# Mutations in an antibody Fv designed against Pseudomonas diadenosine tetraphosphate hydrolase

An arginine projecting from a helix is the most distinctive residue of this site on Pseudomonas diadenosine tetraphosphate hydrolase. It offers a binder positive charge, hydrogen bond donors and a long side chain to lie against. The binder here is an antibody Fv, numbered sequentially along each chain. All structures and binding effects described are computed, and none has been measured.

Target sequence: MGWELTVSVDSVIYPLSVVQRTAYALAQNLMIQIRQADNLIHLDAAPTLLAGGTGSVTSAQQARELILRSLNDFALRAQIQHETSGLRELLAAAALRGAGV

Starting design: VH: DVQLQESGPSLVKPSQTLSLTCSVTGDSFRRREWSWIRKFPGNRLEYMGYVDGNGDTFYNPSLKSRISITRDTSKNQYYLDLNSVTTEDTATYYCANFLLYYWGQGTLVTVSA VL: DIVLTQSPATLSVTPGNSVSLSCRASQSVGFFLHWYQQKSHESPRLLIKAASIRASGIPSRFSGSGSGTDFTLSINSVETEDFGMYFCQQFGQLPYTFGGGTKLEIK

Computed backbone of the complex, before any changes:
């Protein structure tokens, strides 16, 4: 009787790690199963079980909007982390040289 | 390979309903999302809306009460109905997947008395 | 709705030269922007997804850059097959919106 939703995304734009973070972040609101096929990742969503759940997402449209917003947020965060990863490696290398002094 | 083809009348009179069909081949996955887009004279493109694998829809607010997008999964066909058309609805109409990666060839619909 | 403004409206170029096409968004769209090519009597063809990723089968002379509100499509050494319309499209929020297009024509 409840709603069901599938959101499909390009795995190059939204890699599995981003999709997994999204699913974990929304676990109190939605039950999300992740499927990969070809260059797509599918998020199969349904309402969370009532035990301890919020129940605040009552329609597939609300769920889609929440999923898409969260996907974009985590995708942007992942890009920022990637753009700064070289600096972390440089700082770690500098620290190791200092310790060897 | 996914292939999409639009079909329907090329001429519609003002105040009537514009009805188009998108036939999809090469993809039998029932949970896919399909979109309609139109291109006006002068090259302005407008995203009209989609229907998802469960039959849920999004409609561009600019079209809200005039648009209906439906599907028949047994025929792998997707439908656009646009009510109460005017000459301003003259455009080339495309169906596409939700990601807008695969587009049909487009069909020109002229709204004229 | 997010408005995408493309400039110039028309760009005349001699084959072999390089060009840059601009797309500006009325508010930030992150990197959630696609570029399309459309030749006469054809459907749009995806060139660049997510600002900078070439779609499958797209020649390396096409590249995209930018994020937020300012985006650029670059074509190095334009070939005669490249003439036509170019559109940007944001997918950061619904409804998805398109730019007004840039016509690339032979000089």
């Amino acid at each position: 009787m409840g709603w069901e939703l599938t959101v499909s995304v390009d795995s190059v734009i939204y890699p599995l790690s981003v999709v997994q973070r999204t699913a974990y972040a929304l676990a109190q609101n939605l039950m999300i199963q992740i499927r990969q096929a070809d260059n797509l990742i599918h998020l199969d969503a349904a309402p969370t079980l009532l035990a301890g759940g919020t129940g605040s997402v009552t329609s597939a449209q609300q769920a889609r909007e929440l999923i898409l917003r969260s996907l974009n947020d985590f995708a942007l965060r992942a890009q920022i982390q990637h753009e700064t990863s070289g600096l972390r490696e440089l700082l770690a290398a500098a620290a190791l040289r200092g310790a060897g002094v | 390979d996914v292939q999409l083809q639009e079909s329907g009348p090329s001429l519609v009179k003002p105040s009537q309903t514009l009805s188009l069909t998108c036939s999809v081949t090469g993809d039998s996955f029932r949970r896919r999302e399909w979109s309609w887009i139109r291109k006006f004279p002068g090259n302005r493109l407008e995203y009209m809306g989609y229907v998802d694998g469960n039959g849920d829809t999004f409609y561009n607010p600019s079209l809200k009460s005039r648009i209906s997008i439906t599907r028949d999964t047994s025929k792998n066909q997707y439908y656009l109905d646009l009510n109460s058309v005017t000459t301003e609805d003259t455009a080339t109409y495309y169906c596409a997947n939700f990601l807008l990666y695969y587009w049909g060839q487009g069909t020109l619909v002229t709204v004229s008395a | 709705d997010i408005v995408l403004t493309q400039s110039p409206a028309t760009l005349s170029v001699t084959p072999g030269n390089s060009v840059s096409l601009s797309c500006r968004a009325s508010q930030s769209v992150g990197f959630f922007l696609h570029w399309y090519q459309q030749k006469s009597h054809e459907s749009p063809r995806l060139l660049i997804k997510a600002a900078s990723i070439r779609a499958s089968g797209i020649p390396s002379r096409f590249s995209g850059s930018g994020s937020g509100t300012d985006f650029t499509l670059s074509i190095n050494s334009v070939e005669t097959e490249d003439f036509g319309m170019y559109f940007c499209q944001q997918f950061g929020q619904l409804p998805y919106t398109f730019g007004g297009g840039t016509k690339l024509e032979i000089k």

In the starting model, target Arg64 forms salt bridges with heavy Glu33 and heavy Asp52, while heavy Tyr50 lies against it and hydrogen bonds to it. Target Asp10 is held by heavy Tyr101 and light Lys49. Light Phe31, Phe32 and Phe91 cover a largely nonpolar surface that includes target Ile13, Tyr14, Ala75 and Leu76. Each variant is made from, and compared with, the best design so far, called the parent.

## Heavy Phe29Tyr and light Phe31Leu

If the binder undergoes heavy Phe29Tyr and light Phe31Leu, its complex with the target is predicted to form far less readily. In the parent, light Phe31 in CDR-L1 rests on target Ala75, Leu76 and Gln79, whereas heavy Phe29 has no lasting contact. The variant cannot be placed reliably on the target. Leucine may cover this helix less well than a flat ring, although either mutation could be responsible.

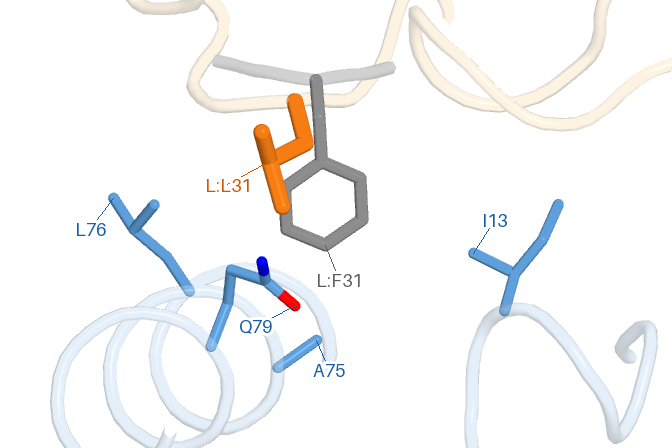
Light Phe31Leu beside target Ile13, Ala75, Leu76 and Gln79, with the old side chain gray, the new one orange and target residues blue. Only one of the repeated predictions is pictured each time, with dashes for its possible hydrogen bonds; the text goes by what most predictions agree on, which may be fewer bonds.

## Light His34Val and light Gly92Thr

Introducing light His34Val and Gly92Thr greatly lowers predicted affinity. In the parent, light His34 only grazes target Ile13, and the backbone of light Gly92 in CDR-L3 hydrogen bonds to target Asn72. No dependable bound structure emerges. Either mutation might disturb the shape of the light chain loops, and their effects cannot be separated here.

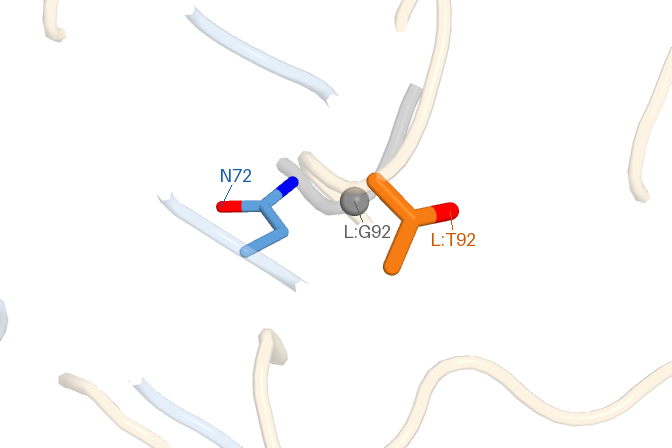
Light Gly92Thr beside target Asn72.

## Light Phe91Tyr

Calculations indicate that light Phe91Tyr strongly disfavors complex formation. The parent's CDR-L3 phenylalanine sits against target Ile13 and Tyr14, while the variant has no well-defined binding mode. Since tyrosine adds only a hydroxyl, the likely inference is that the ring occupies a snug space with neither room nor a partner for a polar tip.

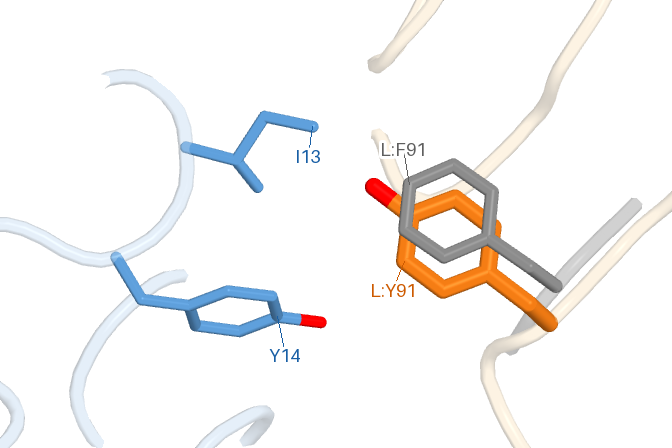
Light Phe91Tyr with target Ile13 and Tyr14.

## Heavy Tyr50Ala and heavy Leu99Thr

With heavy Tyr50Ala and Leu99Thr, the complex is expected to form about as readily, and the parent stays. Alanine gives up the tyrosine's hydrogen bond and packing with target Arg64, and threonine loses faint contacts with target Ser8, Asp10 and Leu40. The heavy Glu33 salt bridge is among the other losses. However, light Leu94 now meets target Arg64, and heavy Asp52 and Asn54 hydrogen bond to target Thr6, a rearrangement that may compensate.

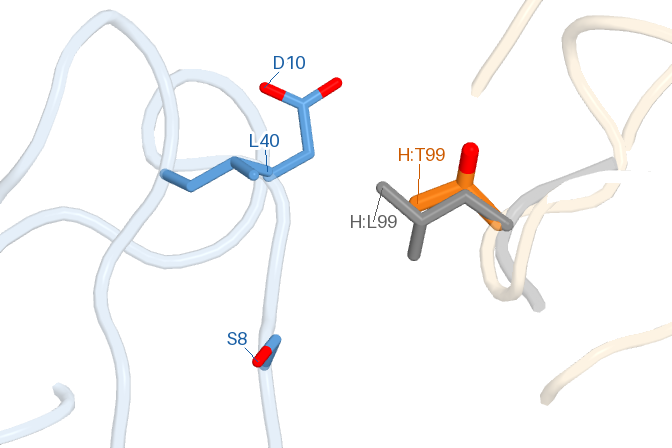
Heavy Leu99Thr near target Ser8, Asp10 and Leu40.

## Light Phe91Met

Introducing light Phe91Met sharply lowers computed affinity. The ring that lay against target Ile13 and Tyr14 gives way to a flexible chain, and the variant's position on the target becomes uncertain. Methionine is also nonpolar, so hydrophobicity alone appears insufficient. Together with the tyrosine result, this suggests a need for the particular shape of phenylalanine.

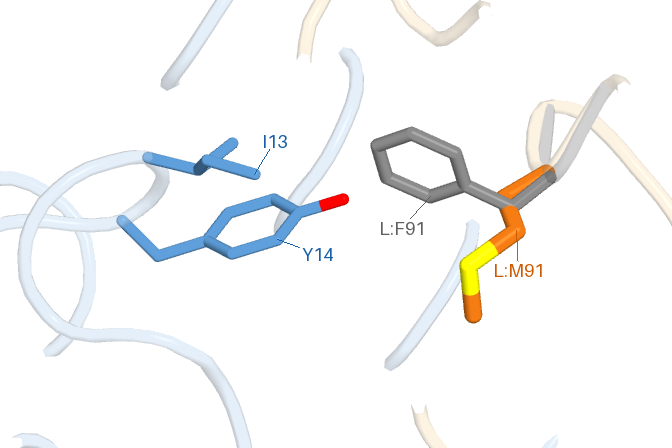
Light Phe91Met with target Ile13 and Tyr14.

## Heavy Asn54Ser and heavy Phe98Tyr

Calculations indicate that heavy Asn54Ser with Phe98Tyr is roughly neutral toward complex formation, so neither is kept. The shorter serine in CDR-H2 loses a hydrogen bond to the backbone of target Glu4. In CDR-H3, tyrosine skims target Ser8 and Arg64 as phenylalanine does, and also brushes target Leu68. The lost bond seems to contribute little.

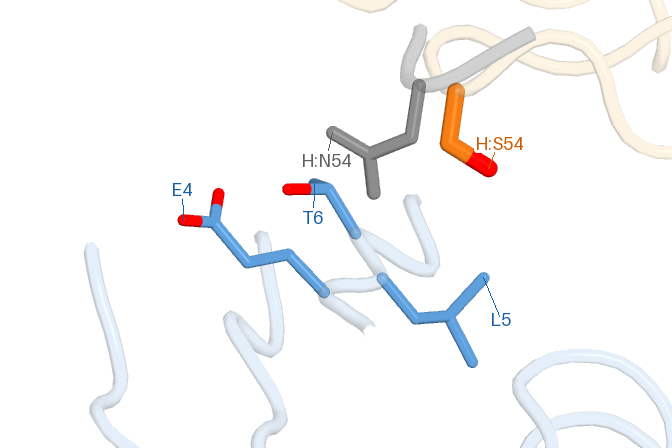
Heavy Asn54Ser near target Glu4, Leu5 and Thr6.

## Heavy Arg32Leu and light Gly92Asn

If the binder undergoes heavy Arg32Leu and light Gly92Asn, its complex is predicted to form more readily, and this variant becomes the parent. Light Asn92 keeps the backbone hydrogen bond to target Asn72 and also bonds to it through its side-chain amide. Heavy Leu32, like the arginine, only skirts target Leu40 and His42, but heavy Phe98 now settles onto target Ser8 and Leu40. A smaller, uncharged residue may let that ring approach the strands, though the credit belongs to the pair.

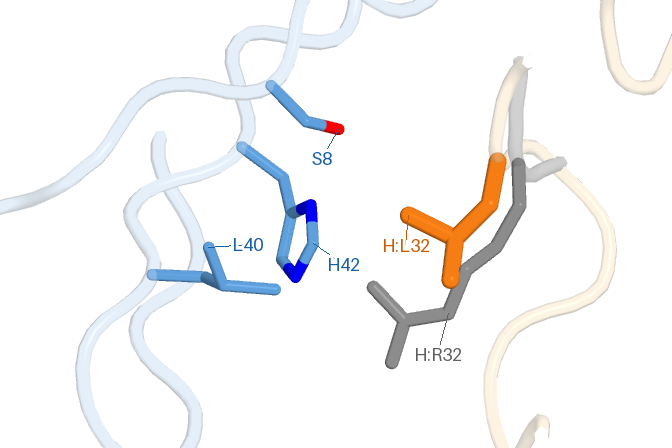
Heavy Arg32Leu near target Ser8, Leu40 and His42.

## Light Asn92Val

Introducing light Asn92Val keeps predicted affinity about the same, and asparagine is retained. Valine loses the hydrogen bonds to target Asn72 and hardly reaches it. Those bonds therefore look dispensable, hinting that heavy Leu32 matters more in the preceding gain. Because valine is branched like threonine, the result also shifts suspicion for the earlier loss toward light His34Val, although the parents differ.

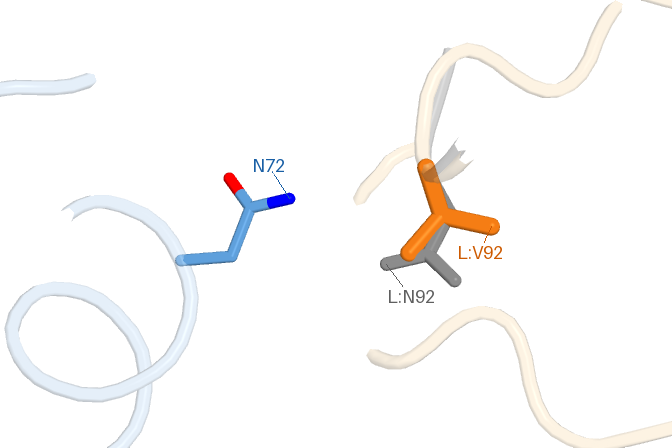
Light Asn92Val beside target Asn72.

## Heavy Asp52Arg and light Phe32Arg

Calculations indicate that heavy Asp52Arg with light Phe32Arg strongly disfavors complex formation. In the parent, heavy Asp52 pairs with target Arg64, and light Phe32 lies among target Tyr14, Asn72, Ala75 and Leu76. The variant yields no trustworthy arrangement. Repulsion from the target arginine and burial of charge at an aromatic contact are both plausible causes.

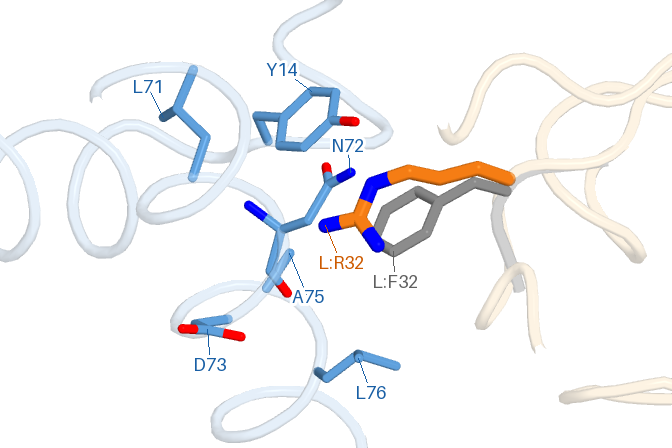
Light Phe32Arg, superimposed on the parent's pose, with target Tyr14, Asn72, Ala75 and Leu76.

## Heavy Phe29Ser and heavy Glu33Trp

With heavy Phe29Ser and Glu33Trp, the complex is expected to form less readily. Tryptophan replaces the salt bridge to target Arg64 with packing against target Arg64 and Leu68, while serine loses a marginal contact with target Asp38. The same bridge vanishes without net cost in the heavy Tyr50Ala and Leu99Thr variant, so its loss may not be the whole cause. The bulk of tryptophan, or weaker internal support for CDR-H1, could contribute.

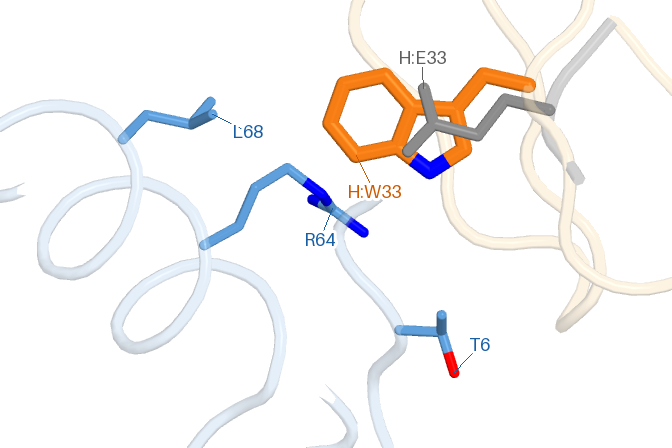
Heavy Glu33Trp with target Thr6, Arg64 and Leu68.

## Heavy Asp56Asn

Introducing heavy Asp56Asn raises predicted affinity, and the mutation is carried forward into a new parent. The CDR-H2 aspartate makes only glancing contact with target Glu4 and Ala60. Asparagine hydrogen bonds to the backbone of the former and rests against the latter, and heavy Asn54 now packs against target Glu4. The amide preserves size, adds a hydrogen bond donor and removes a negative charge near a glutamate, which probably lets the loop sit closer.

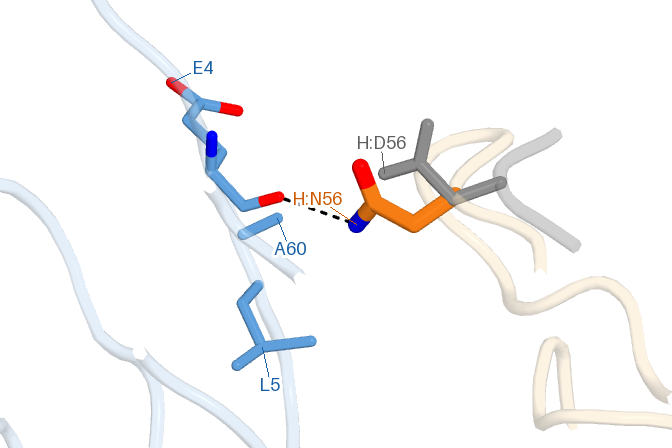
Heavy Asp56Asn with target Glu4, Leu5 and Ala60.

## Heavy Leu99Tyr and heavy Tyr101Thr

Calculations indicate that heavy Leu99Tyr with Tyr101Thr disfavors complex formation. Heavy Tyr99 gains packing against target Val9, but heavy Thr101 loses the hydrogen bond and ring contact with target Asp10, and heavy Phe98 leaves target Leu40. Threonine is presumably too short to reach the aspartate, though the larger residue at heavy position 99 may also displace CDR-H3.

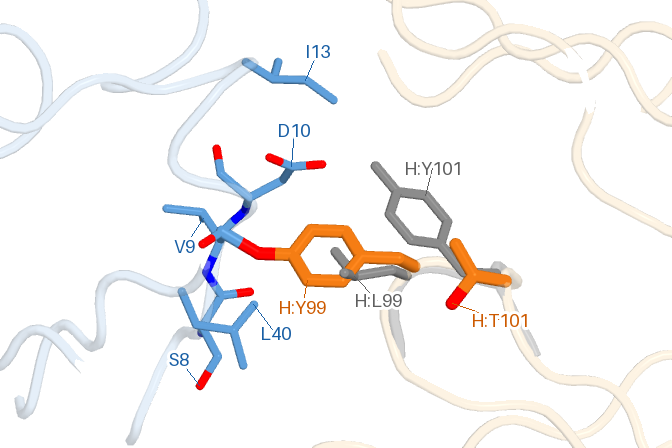
Heavy Leu99Tyr and Tyr101Thr with target Ser8, Val9, Asp10, Ile13 and Leu40.

## Heavy Asn54Leu

If the binder undergoes heavy Asn54Leu, its complex is predicted to form about as readily, leaving the parent in place. Leucine lies against target Glu4 and extends to target Leu5, and heavy Arg31 gains a salt bridge to target Asp44. Meanwhile, heavy Asn56 slips off target Ala60. These changes may offset one another at an apparently permissive position.

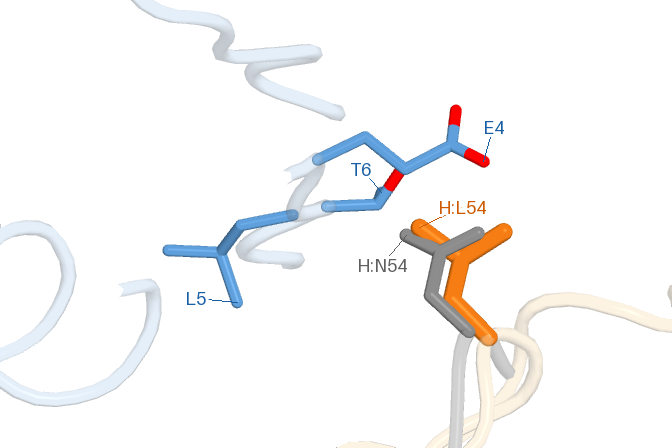
Heavy Asn54Leu near target Glu4, Leu5 and Thr6.

## Heavy Arg30Ser

Introducing heavy Arg30Ser leaves modelled affinity essentially unchanged, and it is not adopted. Neither side chain engages the target consistently. The neighboring heavy Arg31 gains a hydrogen bond to target Thr6 and a salt bridge to target Asp44, while light Lys49 loses packing against target Ile13. Added polar contacts thus need not improve a design.

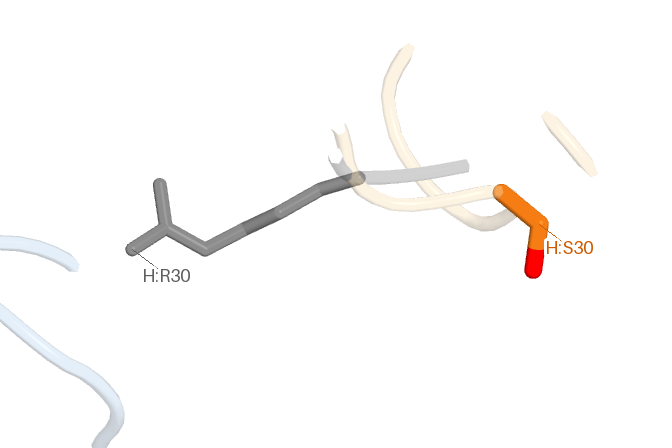
Heavy Arg30Ser, with the parent superimposed on the variant's pose and no target residue near enough to draw.

## Heavy Glu33Asp and heavy Phe98Thr

Calculations indicate that heavy Glu33Asp with Phe98Thr is about neutral toward complex formation, so the parent stands. The shorter acid still bridges to target Arg64, whereas threonine abandons target Ser8 and Leu40. Light Phe32 regains packing with target Leu76, and light Asn92 its side-chain bond to target Asn72, both absent from the current parent. Either these compensate or the heavy Phe98 ring contributes little.

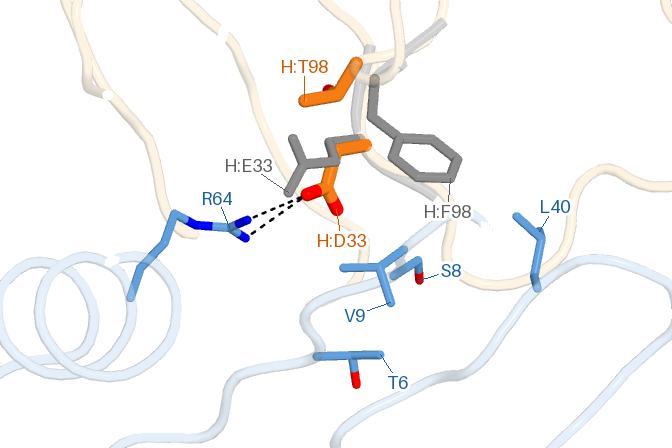
Heavy Glu33Asp and Phe98Thr with target Ser8, Leu40 and Arg64.

## Heavy Phe98Leu and light Phe32Trp

With heavy Phe98Leu and light Phe32Trp, the complex is expected to form less readily. Tryptophan keeps the old ring's contacts, reaches target Leu76 and hydrogen bonds to target Tyr14 and Asn72. However, light Phe31 loses its packing with target Ala75, and heavy Leu98 leaves target Ser8 and Leu40. Since other variants tolerate changes at heavy position 98, crowding by tryptophan is a reasonable but unproven explanation.

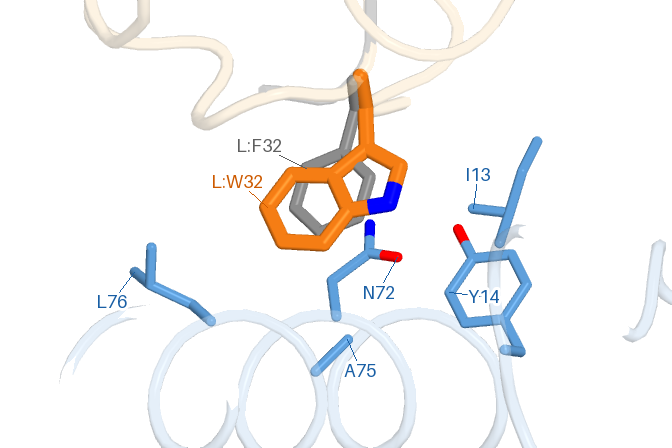
Light Phe32Trp with target Ile13, Tyr14, Asn72, Ala75 and Leu76.

## Heavy Glu33Asp and heavy Phe98Asn

Introducing heavy Glu33Asp and Phe98Asn keeps predicted affinity near that of the parent, which is retained. Aspartate again preserves the salt bridge to target Arg64. Asparagine makes no persistent contact in place of the ring on target Ser8 and Leu40, and light Lys49 no longer leans on target Ile13. At least alongside heavy Asp33, that ring appears unnecessary.

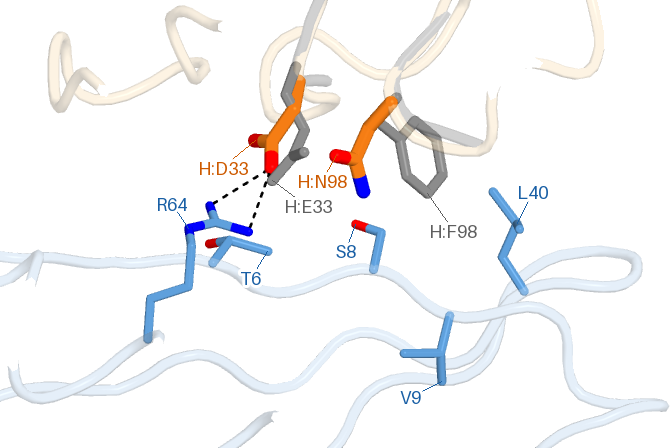
Heavy Glu33Asp and Phe98Asn with target Ser8, Leu40 and Arg64.

## Heavy Arg32Leu, heavy Asp56Asn and light Gly92Asn combined

The best design overall carries heavy Arg32Leu, heavy Asp56Asn and light Gly92Asn. It is predicted to bind far better than the starting design, and its interface is modelled with confidence.

Final design: VH: DVQLQESGPSLVKPSQTLSLTCSVTGDSFRRLEWSWIRKFPGNRLEYMGYVDGNGNTFYNPSLKSRISITRDTSKNQYYLDLNSVTTEDTATYYCANFLLYYWGQGTLVTVSA VL: DIVLTQSPATLSVTPGNSVSLSCRASQSVGFFLHWYQQKSHESPRLLIKAASIRASGIPSRFSGSGSGTDFTLSINSVETEDFGMYFCQQFNQLPYTFGGGTKLEIK

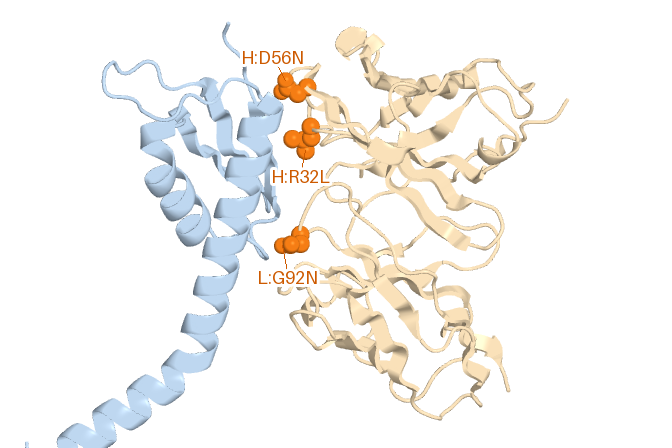
The whole final complex, with the target pale blue, the binder pale orange and side chains that differ from the start as orange spheres.

On the light chain, the predictions favor phenylalanines over the target's nonpolar loop and helix surface. The evidence is clearest for light Phe91 against target Ile13 and Tyr14, where both tyrosine and methionine are very costly. Light Phe31 and Phe32 also seem worth preserving, as does light His34, although each is changed only alongside another mutation.

Around the target's charged residues, the favored design uses complementary polar groups. Acids at heavy positions 33 and 52 meet target Arg64, with either glutamate or aspartate serving at the former, while heavy Tyr101 and light Lys49 hold target Asp10. Near target Glu4, a neutral amide at heavy position 56 is preferred to an acid. Heavy Leu32 and light Asn92 are favored as a pair, though valine serves about as well at the latter position, and heavy positions 30, 54 and 98 accept varied side chains.

The predictions argue against variants that place positive charge beside target Arg64 and within the aromatic patch, shorten heavy Tyr101, or put tryptophan at heavy position 33 or light position 32, with the caution that all of these come from paired mutations. Overall, they favor matched shape and charge over the mere addition of contacts.